# Fitting a nanobody to the sulfurtransferase TusA

Let's begin with an arginine. It sits on a helix of our target, the sulfurtransferase TusA from Actinomycetota, and offers a partner both a positive charge and a long hydrocarbon stem.

Here is the target: MSGPEEVLDCRGQRCPLPVINLARRLPELPVGAVVRVLADDPAAAVDIPAWCRMRGQEFVAAHPEGPGYDVRRRH

And here is our starting binder, a nanobody: QLQLVESGGGLVQAGGSLRLSCTASGSADVMGWFRQGPGKEREFVAVILIENGELYYVDSVKGRFTISRDNAKNTLYLQMNSLKSEDTAVYYCAADDGSDLTSDWYWGKGTRVTVSS

Modelled complex:
Amino acid sequence: MSGPEEVLDCRGQRCPLPVINLARRLPELPVGAVVRVLADDPAAAVDIPAWCRMRGQEFVAAHPEGPGYDVRRRH
Amino acid sequence: QLQLVESGGGLVQAGGSLRLSCTASGSADVMGWFRQGPGKEREFVAVILIENGELYYVDSVKGRFTISRDNAKNTLYLQMNSLKSEDTAVYYCAADDGSDLTSDWYWGKGTRVTVSS
């Protein structure tokens, strides 16, 4: 995978605001598109993958050296 | 410019119920409730995504609070049941009408909820 088609900068926001912004933006992109969510609240590491499972979207990766979480729109 | 007017706050005993209302002057793609307790930062309570109806709640209110809205009146509600002293806060209605997720949200003036034991 080359890179995300969109980056949502949610640093400084407490959960669940990064998840809410992801939920607002992802449907606006084509199916298959990748969004990178930047979030520094430690809860995001649990909440974003859980949101993907709940909504049937794909959790692609957490970036171990940065605050980024990649999510792909499946539907 | 979107304007938000809250109502429904008050004093209630623990275990009681209140219903908050928020009337919006225009369209929004997300509406919700935040609260600020004594000596605390403002925190998320509940949100509805208008386009698809998805609901989000902070864990501490799940099963006790219900967010809903009346499209004809452009009014958002928060039904608060089984209230606890830790629910004491000023409750703010919030909404965003922009297509850009970095845009500022609009905020009401707040309505005070006090839960006494």

Every structure and outcome I describe is a computed prediction, untested by experiment. Numbering runs sequentially along each chain, with no antibody scheme.

That arginine is the target's Arg24. The binder's Asp29 and Asp96 form salt bridges with it, while its Phe44, Val47 and Tyr56 gather around the target's Ile20. We compare each mutant with the best design so far, which I call the reference.

## S103L

In this binder, S103L boosts predicted binding. The serine, in the third binding loop, has no lasting contact. Leucine rests against the target's Ile20, Asn21 and Arg24, and makes a backbone hydrogen bond to Asn21. The binder's Asp100 and Leu101 also gain backbone bonds to Arg24, so I infer that the leucine helps seat the whole loop. This becomes the reference.

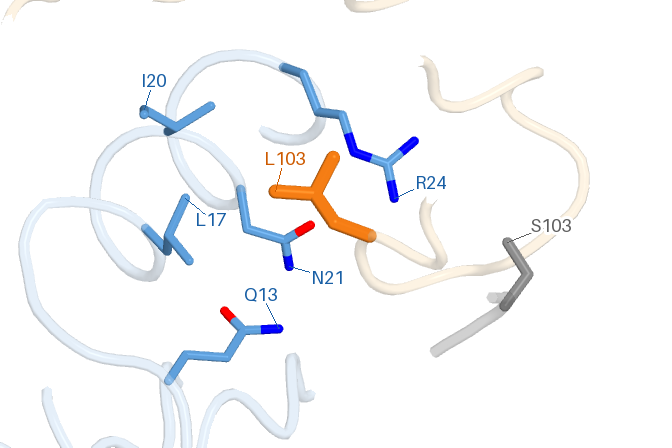
S103L beside target Ile20, Asn21 and Arg24, with the old binder laid onto the new pose: old side chain gray, new orange, target residues blue. In every panel, a dashed line is a polar contact in that particular model; the discussion ignores those that don't recur across predictions.

## T102V

If T102V is made, the binder is expected to bind better. Threonine touches the target's Leu8 and Asp9 and makes a backbone bond to Arg24; valine keeps only Leu8. Those contacts don't explain the gain, though a methyl may suit Leu8 better than a hydroxyl does. We keep it.

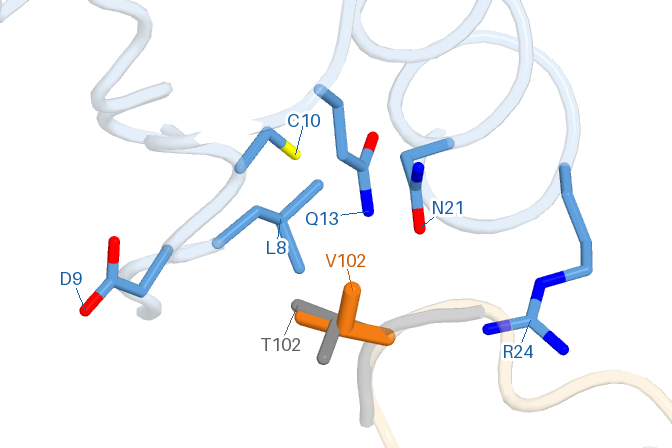
T102V near target Leu8, Asp9 and Arg24.

## Y56Q

I'd call Y56Q a heavy loser for predicted binding. Tyrosine lies against the target's Ile20, Ala23 and Trp51, and hydrogen-bonds to that tryptophan. Glutamine only grazes the patch. The binder's Glu54 picks up a bond to Trp51, but that apparently cannot replace a broad ring.

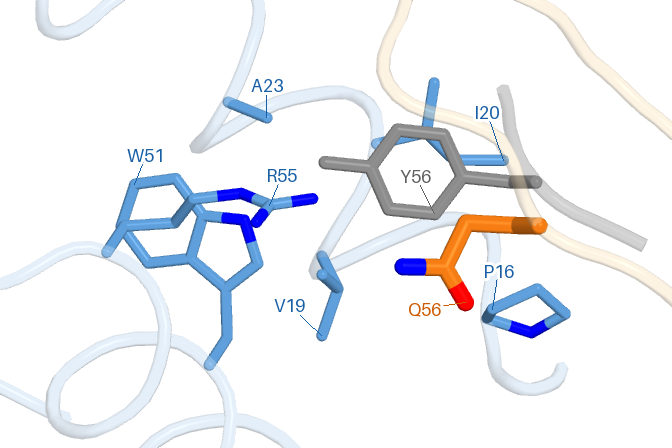
Y56Q facing target Ile20, Ala23 and Trp51.

## L101F

Here, L101F sharply reduces modelled binding. Leucine nestles among the target's Glu6, Leu8 and Arg25. Phenylalanine loses that packing, keeping just the backbone bond to Arg24. Both are hydrophobic, so I suspect shape matters.

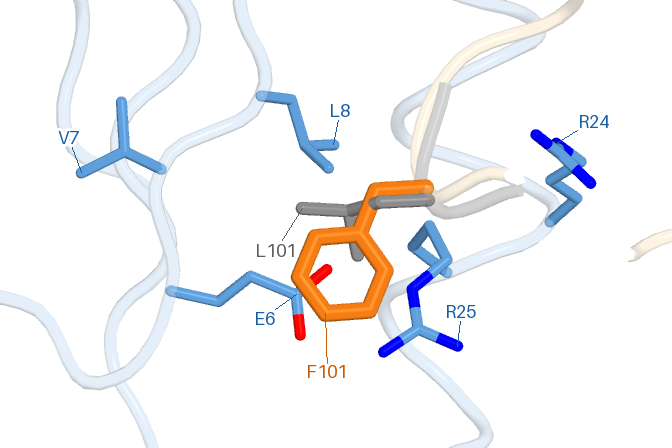
L101F among target Glu6, Leu8 and Arg25.

## L101Y

With L101Y instead, the binder is predicted to bind far worse. Tyrosine preserves the contacts with the target's Glu6, Arg24 and Arg25, but loses Leu8. Again, a flat ring seems a poor substitute for a branched chain.

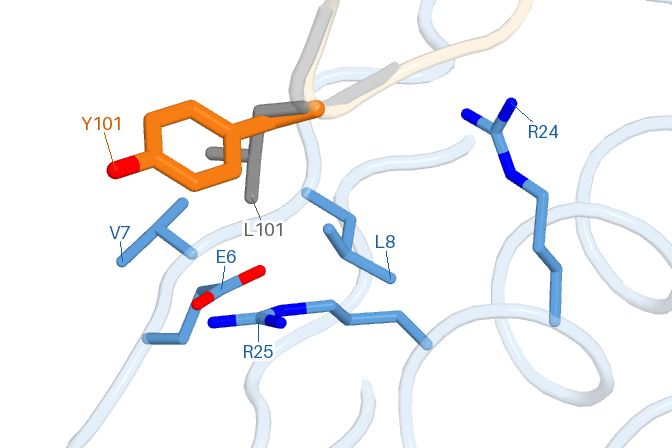
L101Y beside target Glu6, Leu8 and Arg25.

## L49Y, E54W and V102L

I'd call L49Y, E54W and V102L together a major predicted loss. In the reference, these positions meet the target's Ala23, Arg55 and Leu8 respectively, the glutamate through a salt bridge. The mutant cannot be placed reliably on the target. Three larger side chains may crowd the interface, but we can't single one out.

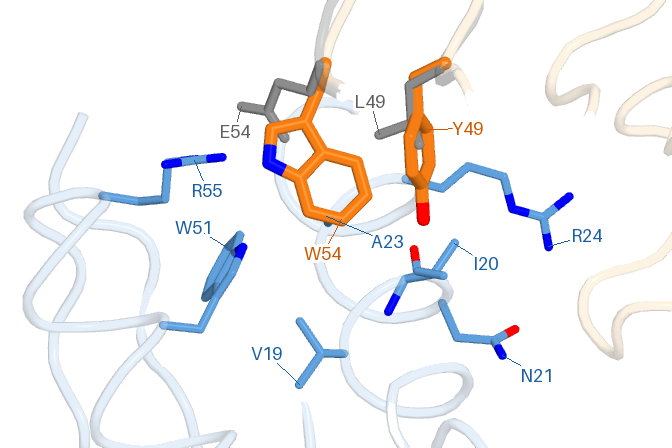
L49Y and E54W laid onto the earlier design's pose, near target Ala23, Trp51 and Arg55.

## V102D

In this binder, V102D greatly weakens computed binding. Valine leans on the target's Leu8; with aspartate, the binding arrangement is too uncertain to read. My guess is that a charge is costly to bury beside that leucine.

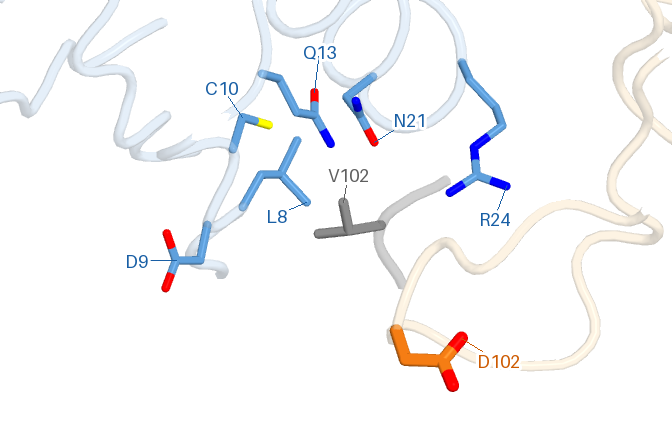
V102D laid onto the earlier design's pose, near target Leu8 and Asp9.

## E51K, D100K and W105F

Make E51K, D100K and W105F together, and predicted binding improves. Glu51 sits near the target's like-charged Glu28, whereas Lys51 forms a salt bridge with it. Position 100 keeps its backbone bond to the target's Arg24. Phe105 settles onto the target's Leu17, which tryptophan only skims. Charge matching and closer packing could both help, and we can't separate them. All three enter the reference.

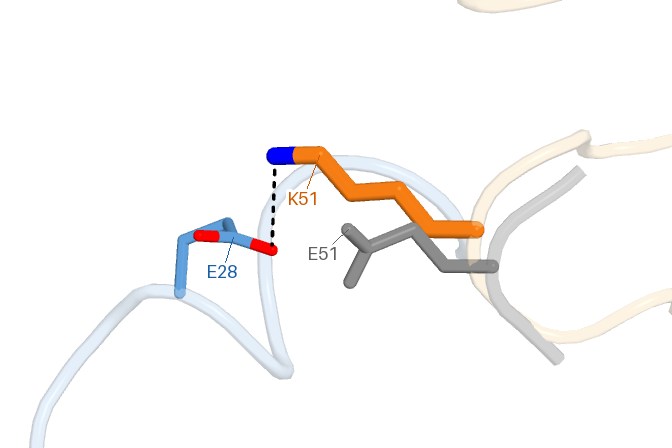
E51K opposite target Glu28.

## L55T

I'd call L55T about neutral for predicted binding. Neither leucine nor threonine holds a contact with the target, which probably explains the indifference. The reference stays.

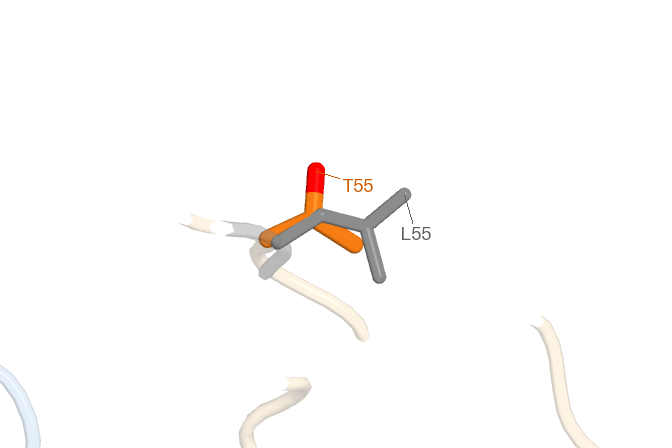
L55T, with no target residue near enough to draw.

## L101Y with Lys100 next door

In the updated binder, L101Y reduces predicted binding. This time tyrosine touches the target's Glu6 and Leu8, and even hydrogen-bonds to Glu6, but gives up leucine's contact with Arg25. Notice that none of these rings reaches all of leucine's partners, which may be their common problem.

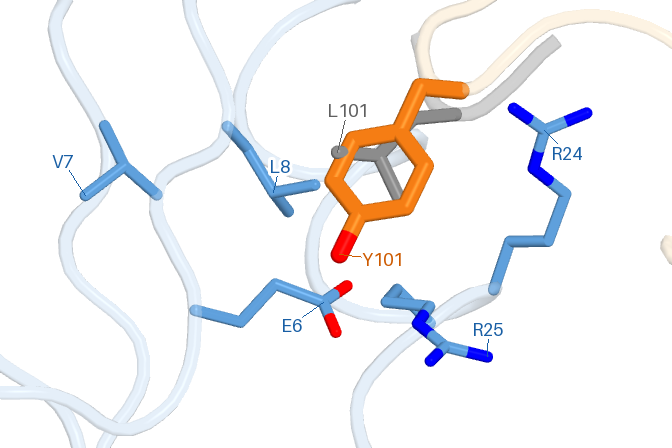
L101Y with target Glu6, Leu8, Arg24 and Arg25.

## A28T

If A28T is made, the binder is expected to bind about equally well. This first-loop position has no persistent target contact as either alanine or threonine, and we leave it alone.

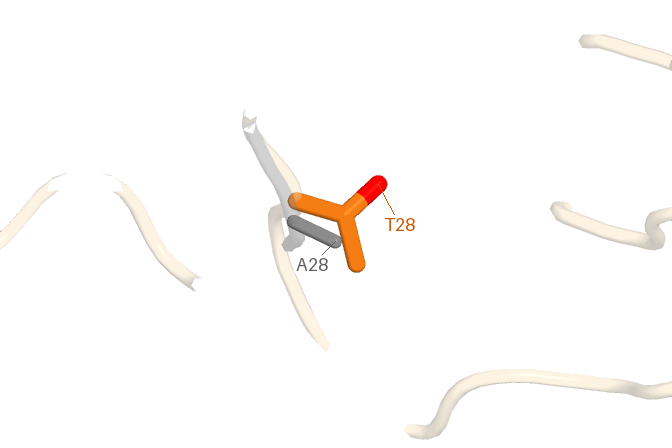
A28T, with no target residue within drawing range.

## E54D

I'd call E54D a draw in the predictions. Aspartate is shorter than glutamate, yet still forms the salt bridge to the target's Arg55, so the pairing seems to tolerate either length. The reference keeps glutamate.

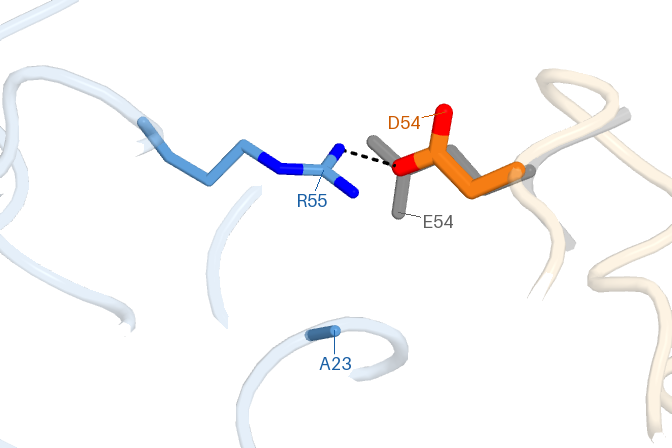
E54D near target Ala23 and Arg55.

## V30Y, L103A and F105H

Together, V30Y, L103A and F105H cut modelled binding severely. Tyr30 touches the target's Arg24, as valine does. Ala103 keeps a backbone bond to the target's Asn21, but loses the one to Gln13 and all of leucine's packing. His105 lets go of the target's Leu17. Lost hydrophobic contact is a plausible cause, though no single change can take the blame.

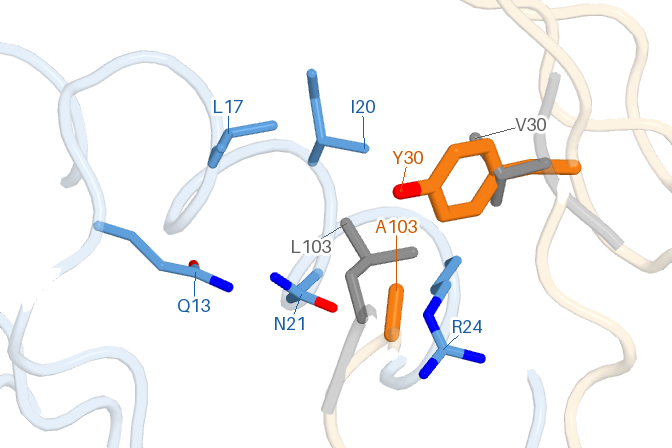
L103A and V30Y around target Ile20, Asn21 and Arg24.

## V30D, Y56F and F105Q

With V30D, Y56F and F105Q, the binder is predicted to bind worse. Asp30 gains a salt bridge to the target's Arg24, but the binder's Asp29 loses its own. Phe56 still covers the target's Ile20, yet has no hydroxyl for Trp51. Gln105 drops the contact with the target's Leu17. Any of these could contribute.

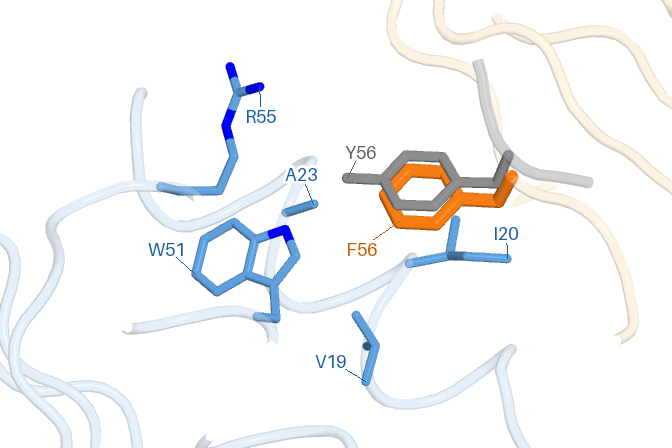
Y56F beside target Ile20, Ala23 and Trp51.

## Y56Q alongside Lys51

I'd call Y56Q a predicted loser on this reference too. Tyrosine's hold on the target's Ile20 and Trp51 gives way to glancing contacts. Once more the binder's Glu54 bonds to Trp51, seemingly without making up the difference.

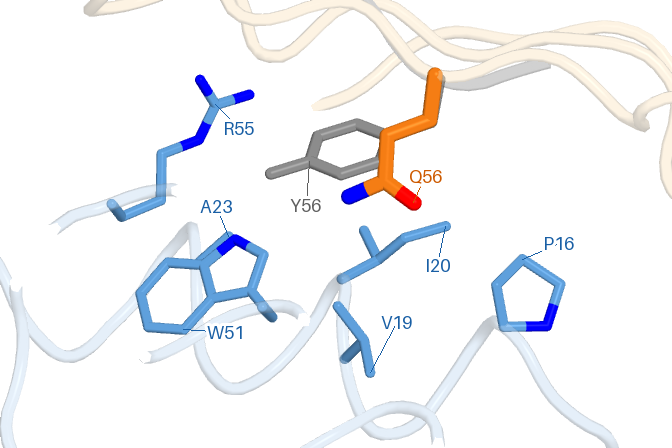
Y56Q near target Pro16, Val19, Ile20 and Trp51.

## Y56L

In this binder, Y56L lowers computed binding. Leucine merely brushes the target's Val19 and Ile20, and its side chain cannot make tyrosine's hydrogen bond to Trp51. I infer that being hydrophobic isn't enough here.

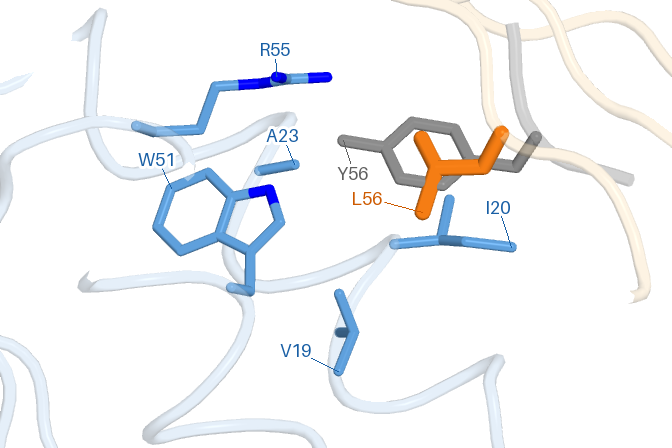
Y56L facing target Val19, Ile20 and Trp51.

## D29S

If we make D29S, the binder is expected to bind about as well. The salt bridge to the target's Arg24 becomes a hydrogen bond, perhaps sufficient because the binder's Asp96 still supplies a countercharge. The reference is unchanged.

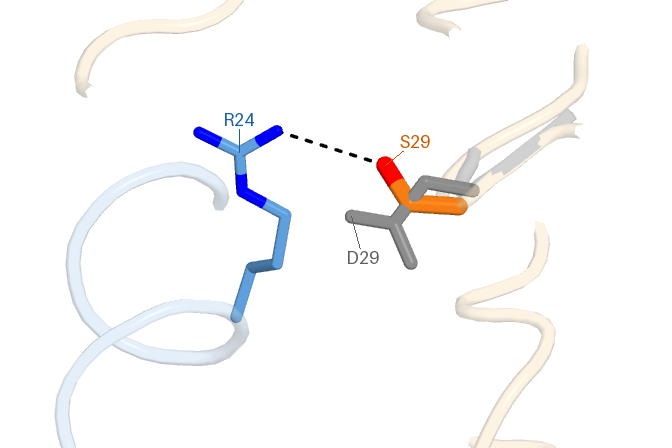
D29S beside target Arg24.

## What TusA wants from a binder

Our best design carries E51K, D100K, T102V, S103L and W105F. It is predicted to bind far better than the start, with a confidently modelled interface.

Here is its sequence: QLQLVESGGGLVQAGGSLRLSCTASGSADVMGWFRQGPGKEREFVAVILIKNGELYYVDSVKGRFTISRDNAKNTLYLQMNSLKSEDTAVYYCAADDGSKLVLDFYWGKGTRVTVSS

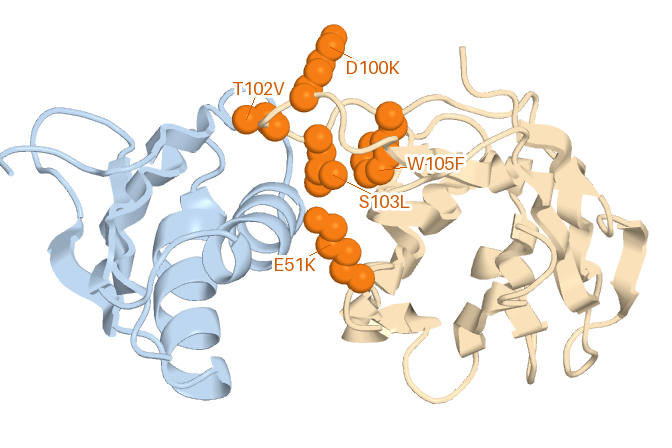
The final complex, with the target pale blue, the binder pale orange, and side chains that differ from the start as orange spheres.

So what should you take away? The predictions favor branched hydrophobic side chains along the binder's third loop: Leu101 among the target's Glu6, Leu8 and Arg25, Val102 on its Leu8, and Leu103 against its Ile20, Asn21 and Arg24. Backbone hydrogen bonds also tie this loop to the target.

They favor tyrosine at binder position 56, with a ring for the target's Ile20 and a hydroxyl for its Trp51. The binder's Phe34, Phe44 and Val47 extend this hydrophobic face, though we never vary them. Lys51 opposite the target's Glu28 and Phe105 on its Leu17 look useful, but are supported only as part of a combined change.

There is room to vary binder positions 28 and 55, and to use serine at 29 or aspartate at 54. What the predictions discourage is an aromatic ring at 101, a negative charge at 102, replacing Tyr56, and combinations that strip hydrophobic packing from 103 and 105.